Biochemist: The target is a DUF2116 family Zn-ribbon domain-containing protein from Pedobacter, and its site mixes greasy side chains with acids and bases. How does a binder cover the former without leaving the charges stranded?

The target sequence: MKQAKETGRTCAYRYCENTFEGRSDKVFCSDQCRNHARRDQLKTEKWNAPAFYLKISEIIKHNHKILKHLFDDKGDNTVITSFLLRDSGFNFEFHTRILTTSKGIYRFCFDYGWLELENGKILIVKNDRMVEI

The starting 91-residue minibinder: NEEEDKEEVEVKLILKYKKDGKKKKEKVEKTITRKKFRKLLYLILFKYSSDDDSDEAKKTYSLEVELGKEEGSMKGPLKKSPEGLLKFLRQ

The two are predicted to dock like this:
């Protein structure tokens, strides 16, 4: 008896075990599974989050906007004095990820981050890997 | 804290920008509360506007700041005109 080949990709709907073939951007085996996944996601989105979810999310988003505004596209010259960053409304206590290096601990709000330097200076950086999921 | 927010401090600002290919350097001195200084920074970053700068995509500024005994600097893209920013700083 010949051994059957495994073929296709597994459907992305978590309650579906089907395999399928198609374009590289196809993730569901059928429109039915796509619709089920969408409905399940909408049910999850109706969840009433605690108030701190919104408050901390807004802090992190606001931090991100500040870092992005200050970041120079050339990247090499983006240093700000820490009191100016703090007085701009930046909150040093909240971040999404850290990156530990020999230069110190970088803290990121999404794809923009900061490193505390000596003498009250802050280096602002961008790292797209910090938002890779 | 709230007591620091009400105390007035001397603020010296040096705004640097380019206009018509020339570097400009403008000095502004103010005596304001720390709270007003924080609002000034917020408006520089987020809410400053100008009516006629839509086609100037690559404007930037550099700001040197003396706040009491502290000295610092910041740079960034300017979403509105540098002339408008200067007028705002002088108010």
């Amino acid at each position: 008896m010949k051994q059957a080949k495994e073929t296709g990709r597994t459907c992305a709907y978590r309650y579906c075990e089907n395999t399928f073939e198609g374009r590289s951007d196809k993730v569901f085996c059928s429109d039915q599974c796509r619709n089920h996944a969408r409905r399940d996601q909408l049910k999850t989105e109706k969840w009433n989050a605690p108030a701190f979810y919104l408050k901390i999310s807004e802090i992190i988003k606001h931090n991100h906007k500040i870092l992005k505004h200050l970041f120079d596209d050339k990247g090499d010259n983006t240093v700000i004095t820490s009191f100016l960053l703090r007085d701009s409304g930046f909150n040093f206590e909240f971040h999404t990820r850290i990156l530990t290096t020999s230069k110190g601990i970088y803290r990121f709000c999404f794809d923009y981050g900061w490193l505390e330097l000596e003498n009250g200076k802050i280096l602002i950086v961008k790292n797209d890997r910090m938002v890779e999921i | 804290n709230e007591e620091e927010d009400k105390e007035e401090v001397e603020v010296k600002l040096i705004l640097k920008y380019k206009k018509d290919g020339k570097k400009k350097k403008e000095k502004v001195e103010k005596t304001i509360t720390r709270k007003k200084f924080r609002k000034l920074l917020y408006l520089i970053l987020f809410k400053y506007s100008s009516d006629d700068d839509s086609d100037e995509a690559k404007k930037t500024y550099s700001l040197e700041v003396e706040l009491g005994k502290e000295e610092g600097s910041m740079k960034g893209p300017l979403k509105k005109s540098p002339e408008g920013l200067l007028k705002f700083l002088r108010q």

Structural biologist: It begins by setting a helix and two strands against that surface. Every structure and outcome here is computed, not measured.

Biochemist: Take Arg38Glu with Phe46Pro, both in the binder's second helix. Arg38 salt-bridges target Asp87, and Phe46 rests on target His62, Lys65 and Ile66. What's the predicted effect on binding?

Structural biologist: Strongly negative, with no reliable pose. Glutamate could repel Asp87 and proline could disrupt the helix, but I can't separate them.

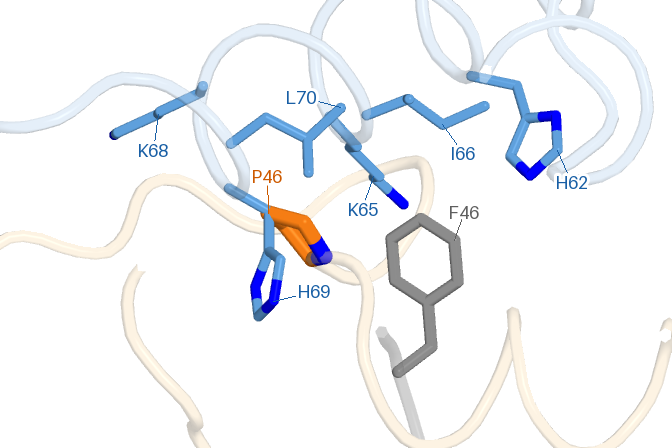
Phe46Pro on the earlier pose near target His62, Lys65 and Ile66, with the old side chain gray, the new orange and target residues blue. The close-ups each come from a single predicted structure, whose polar contacts are dashed; the discussion ignores those that don't recur across predictions.

Biochemist: Helix residue Leu45 lies against target His69, Leu70 and Ser88, while strand residue Lys75 grazes Leu70. Does Leu45Arg with Lys75Ala reduce predicted affinity?

Structural biologist: Yes, greatly. The binder shifts, and neither new residue keeps steady contact. Arginine may suit that partly greasy patch poorly, though either mutation could be responsible.

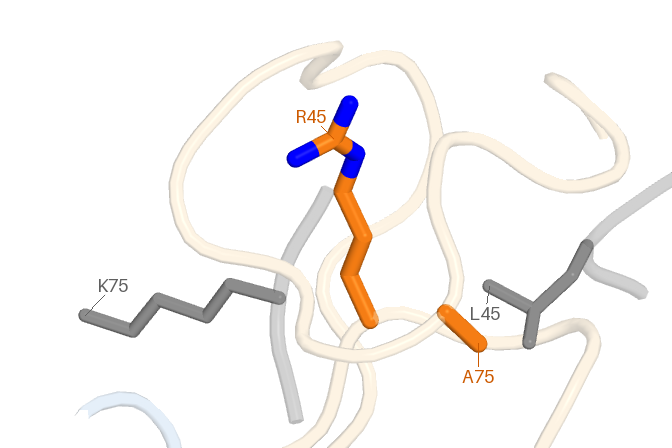
Leu45Arg and Lys75Ala, with the old binder laid onto the new pose.

Biochemist: Glu71, in the fourth strand, only brushes target Thr81 and Phe83. Would Glu71Tyr make a stronger or weaker candidate?

Structural biologist: Weaker, by the prediction. Tyrosine hydrogen-bonds to target Thr81 and Asp87 and contacts Phe83 and Leu84, but the binder moves, and its Phe37, Val65 and Leu67 lose hydrophobic contacts. The ring apparently displaces more than it supplies.

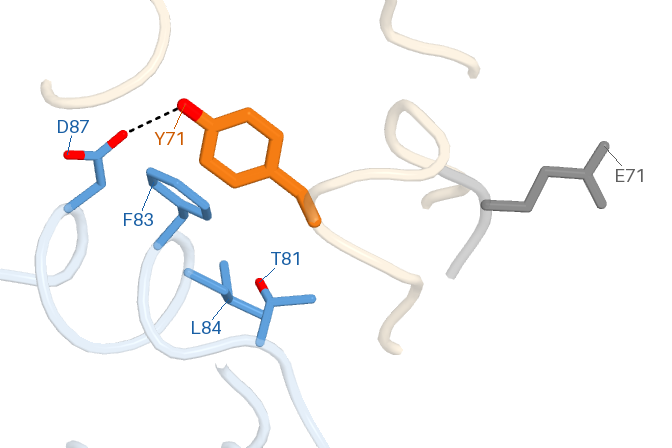
Glu71Tyr near target Thr81, Phe83, Leu84 and Asp87, with the old binder on the new pose.

Biochemist: Arg34, in the second helix, also salt-bridges target Asp87. What is Arg34Lys expected to do to binding?

Structural biologist: Harm it greatly, leaving no dependable pose. Charge alone seems insufficient; arginine's reach and its several hydrogen-bond donors probably matter.

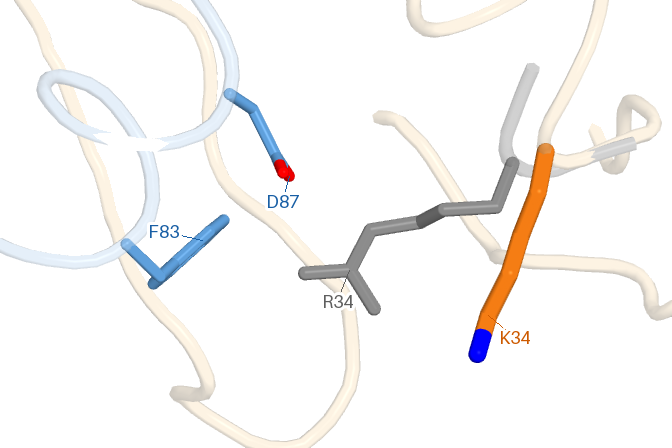
Arg34Lys on the earlier pose near target Phe83 and Asp87.

Biochemist: Helix residue Phe37 covers target Leu84 and Asp87, and Phe46 still rests on target His62, Lys65 and Ile66. Does Phe37Leu with Phe46Asp lower modelled affinity?

Structural biologist: Yes. The pose shifts, Leu37 keeps only Asp87, and Asp46 finds no steady partner. Lost packing is a plausible cause, at either position.

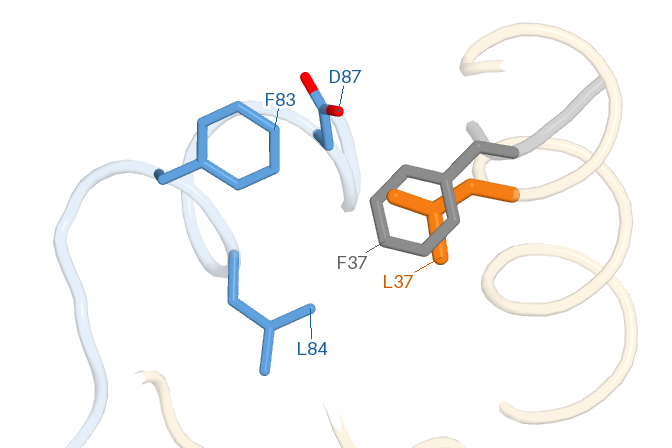
Phe37Leu near target Phe83, Leu84 and Asp87.

Biochemist: Helix residue Tyr42 skims target His62, and strand residue Met74 nestles against target Leu70 and Ile80. Is Tyr42Trp with Met74Asn a stronger or weaker candidate?

Structural biologist: Far weaker in the model, with no trustworthy pose. An amide is probably a poor match for those aliphatic residues, although tryptophan's bulk may contribute.

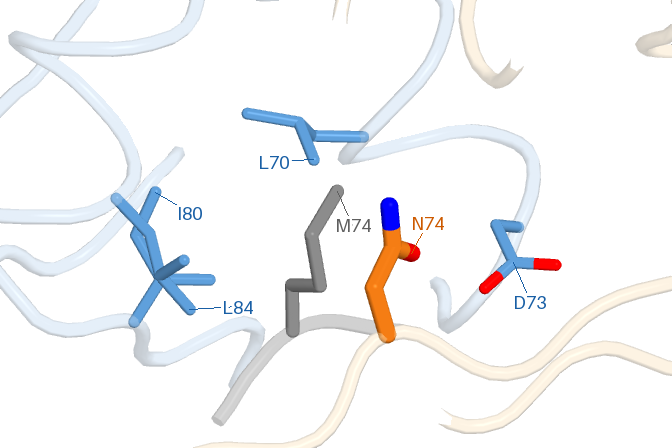
Met74Asn near target Leu70, Ile80 and Leu84.

Biochemist: Phe46Asn replaces the ring beside target His62, Lys65 and Ile66, and comes with Ser49Thr, at a loop position with no steady contact. The predicted effect?

Structural biologist: Positive, and this becomes the baseline. Asn46 hydrogen-bonds to target His62, while Thr49 hydrogen-bonds to Lys65 and leans on His69. Polar partners seem to suit this edge, though the two share the credit.

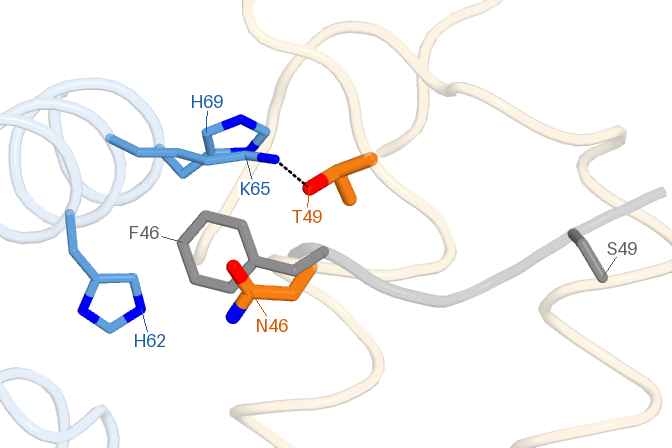
Phe46Asn and Ser49Thr near target His62, Lys65 and His69, with the old binder on the new pose.

Biochemist: Arg38 still pairs with target Asp87. Does Arg38Met reduce expected affinity?

Structural biologist: Yes, sharply, and no pose is convincing. Methionine is long but uncharged, which points to the salt bridge as what counts.

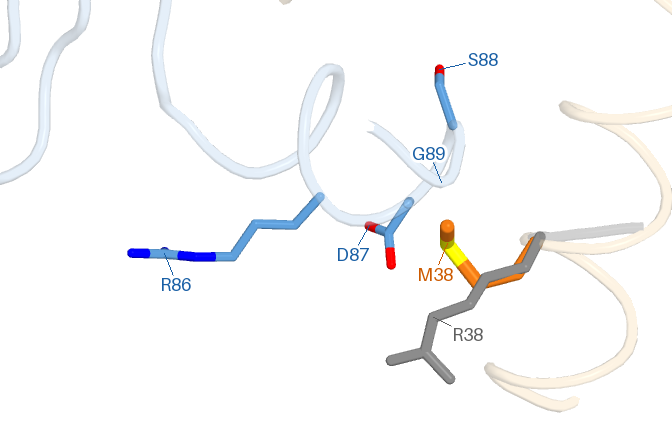
Arg38Met on the earlier pose near target Arg86, Asp87 and Ser88.

Biochemist: Leu41, in the same helix, fits against target Leu84, Asp87 and Ser88. Would Leu41Lys be stronger or weaker?

Structural biologist: Much weaker, the model suggests, with no settled pose. Despite the nearby acid, burying a charge beside Leu84 is probably costly.

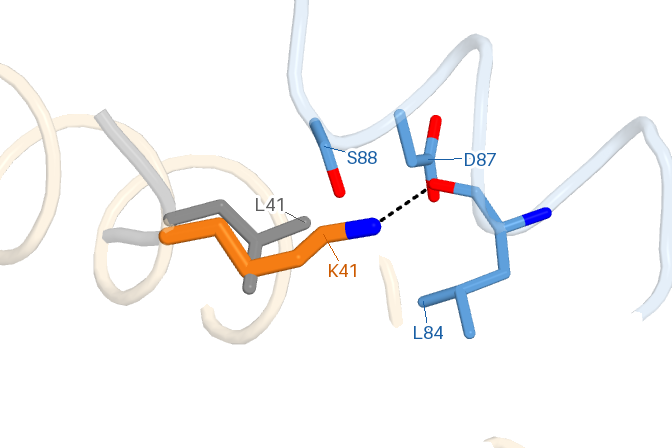
Leu41Lys near target Leu84, Asp87 and Ser88.

Biochemist: Loop residue Asp51 touches target Lys65 and makes a backbone hydrogen bond with Lys68. How does Asp51Trp affect predicted binding?

Structural biologist: Negatively. Both contacts persist, so they don't explain it. Perhaps an acid is preferable near those lysines.

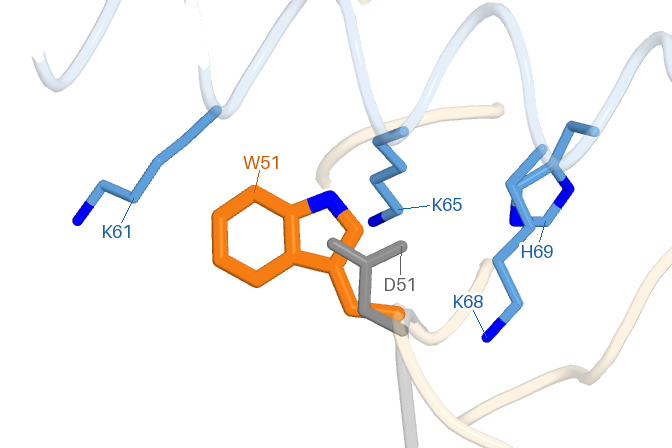
Asp51Trp near target Lys65, Lys68 and His69.

Biochemist: Thr49 engages target Lys65 and His69. In this baseline, Lys75 hydrogen-bonds to His69 through the backbone and salt-bridges target Asp72 and Asp73. Does Thr49Leu with Lys75Asp reduce computed affinity?

Structural biologist: Yes, by a lot. Leu49 keeps His69 but loses the bonds to Lys65, and Asp75 trades its salt bridges for a like charge near Asp72. The binder's Tyr61 also leaves His69. Charge repulsion is a likely contributor, but isn't isolated.

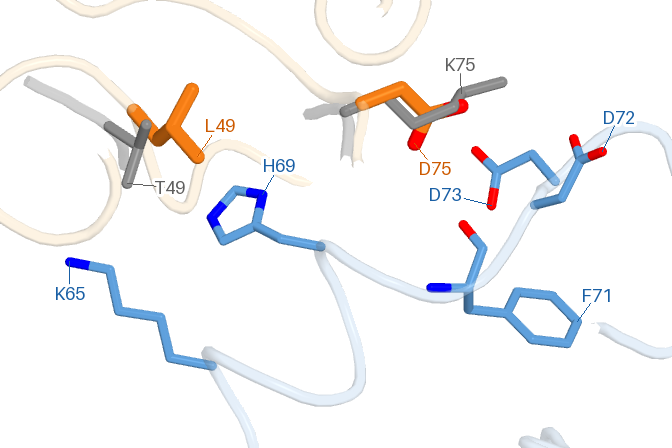
Lys75Asp and Thr49Leu near target Lys65, His69, Asp72 and Asp73.

Biochemist: Arg38Gly removes the side chain that bridges to target Asp87. Stronger or weaker?

Structural biologist: Far weaker, as modelled. A pose survives, but glycine scarcely reaches Asp87. Again the missing ion pair is the likely cause, and glycine may also loosen the helix.

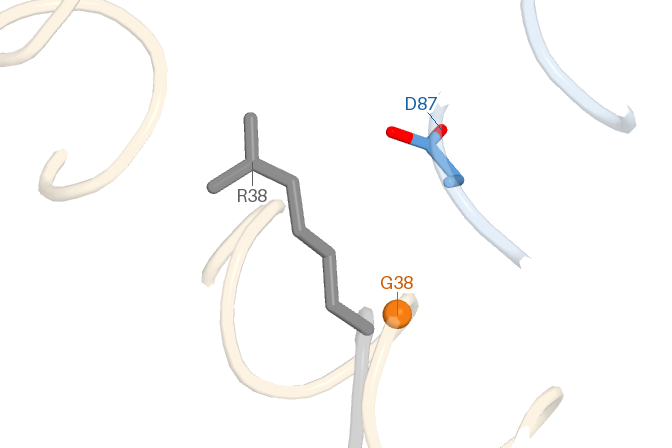
Arg38Gly near target Asp87.

Biochemist: Arg34 pairs with target Asp87, and Leu45 now sits on target His69 with a backbone hydrogen bond to Lys65. What's the predicted effect of Arg34Met with Leu45Ala?

Structural biologist: Very negative, without a credible pose. Losing Arg34 could suffice, given the lysine result, so this says little about alanine.

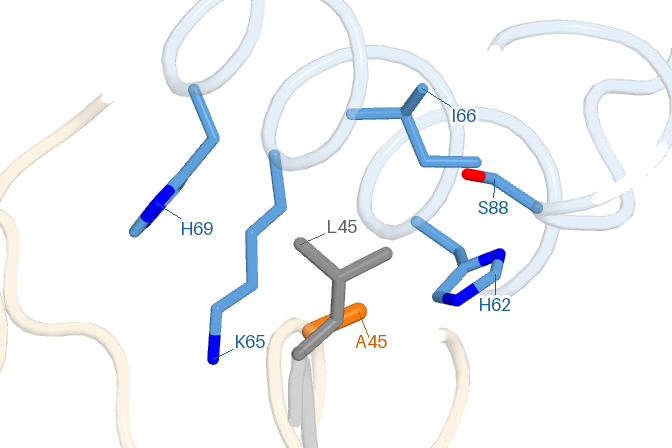
Leu45Ala on the earlier pose near target Lys65, His69 and Ser88.

Biochemist: Arg38Tyr alters the other partner of target Asp87, together with Glu71Asn, at the position brushing target Thr81 and Phe83. Does predicted affinity drop?

Structural biologist: Yes, steeply, and the pose is uncertain. Tyrosine cannot supply a positive charge, which fits the other Arg38 variants. Asparagine's share is unknown.

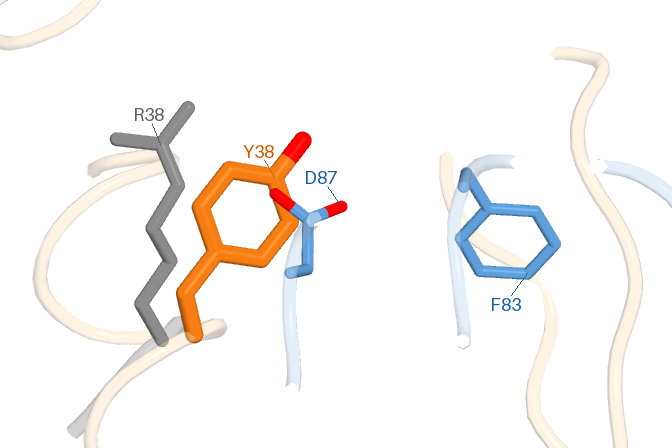
Arg38Tyr on the earlier pose near target Phe83 and Asp87.

Biochemist: Ala57, in the third helix, has no steady target contact. Would Ala57Val be stronger or weaker?

Structural biologist: Stronger, the prediction says, so it joins the baseline. Valine makes no steady contact either. Binder Arg34 and Leu45 gain packing on target Asp87 and Ser88, while Thr49 loses its bonds to target Lys65. The contacts give no clear explanation; the effect may be indirect.

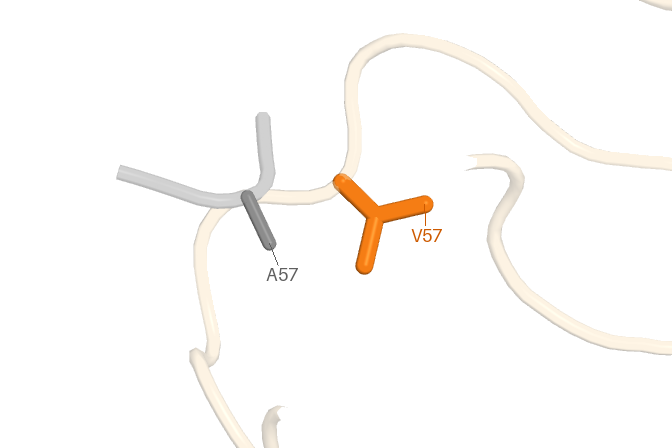
Ala57Val, with the old binder laid onto the new pose.

Biochemist: Gly72, in the fourth strand, lies just within reach of target Thr81 and Phe83. What's the expected effect of Gly72Val on binding?

Structural biologist: Positive, and it is kept. Valine settles against target Ile80, Thr81, Phe83 and Leu84, and binder Lys75 picks up a salt bridge with target Asp73. A branched, strand-favoring side chain probably fills space that glycine leaves open.

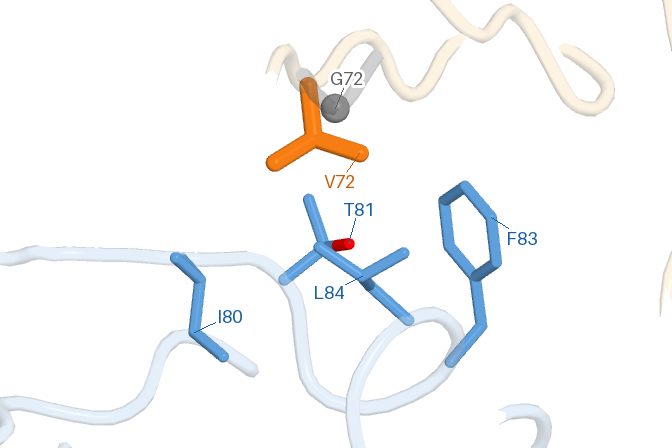
Gly72Val near target Ile80, Thr81, Phe83 and Leu84.

Biochemist: Which design comes out best overall?

Structural biologist: The one carrying Phe46Asn, Ser49Thr, Ala57Val and Gly72Val. It is predicted to bind far better than the start, with a confidently modelled interface.

Its sequence: NEEEDKEEVEVKLILKYKKDGKKKKEKVEKTITRKKFRKLLYLILNKYTSDDDSDEVKKTYSLEVELGKEEVSMKGPLKKSPEGLLKFLRQ

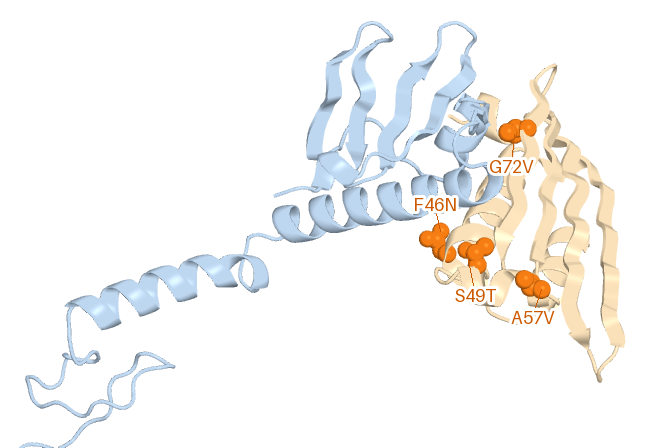
The final complex, with the target pale blue, the binder pale orange and side chains differing from the start as orange spheres.

Biochemist: So what does this target want?

Structural biologist: The predictions favor arginines at binder positions 34 and 38, both paired with target Asp87, and hydrophobic side chains on the patch around target Ile80, Phe83 and Leu84. Single mutations support the binder's Leu41 and Val72 there, with less direct evidence for Phe37 and Met74. Along the target's His62-to-Asp73 helix, they favor binder Asn46 and Thr49, Leu45 against His69, an aspartate at 51 rather than tryptophan, and Lys75 facing the acids, though most of these were only tested in pairs. Valine at 57 seems to help indirectly. They disfavor replacing either arginine, even Arg34 with lysine, putting a charge at 41, or adding a ring at 71 that displaces the existing packing.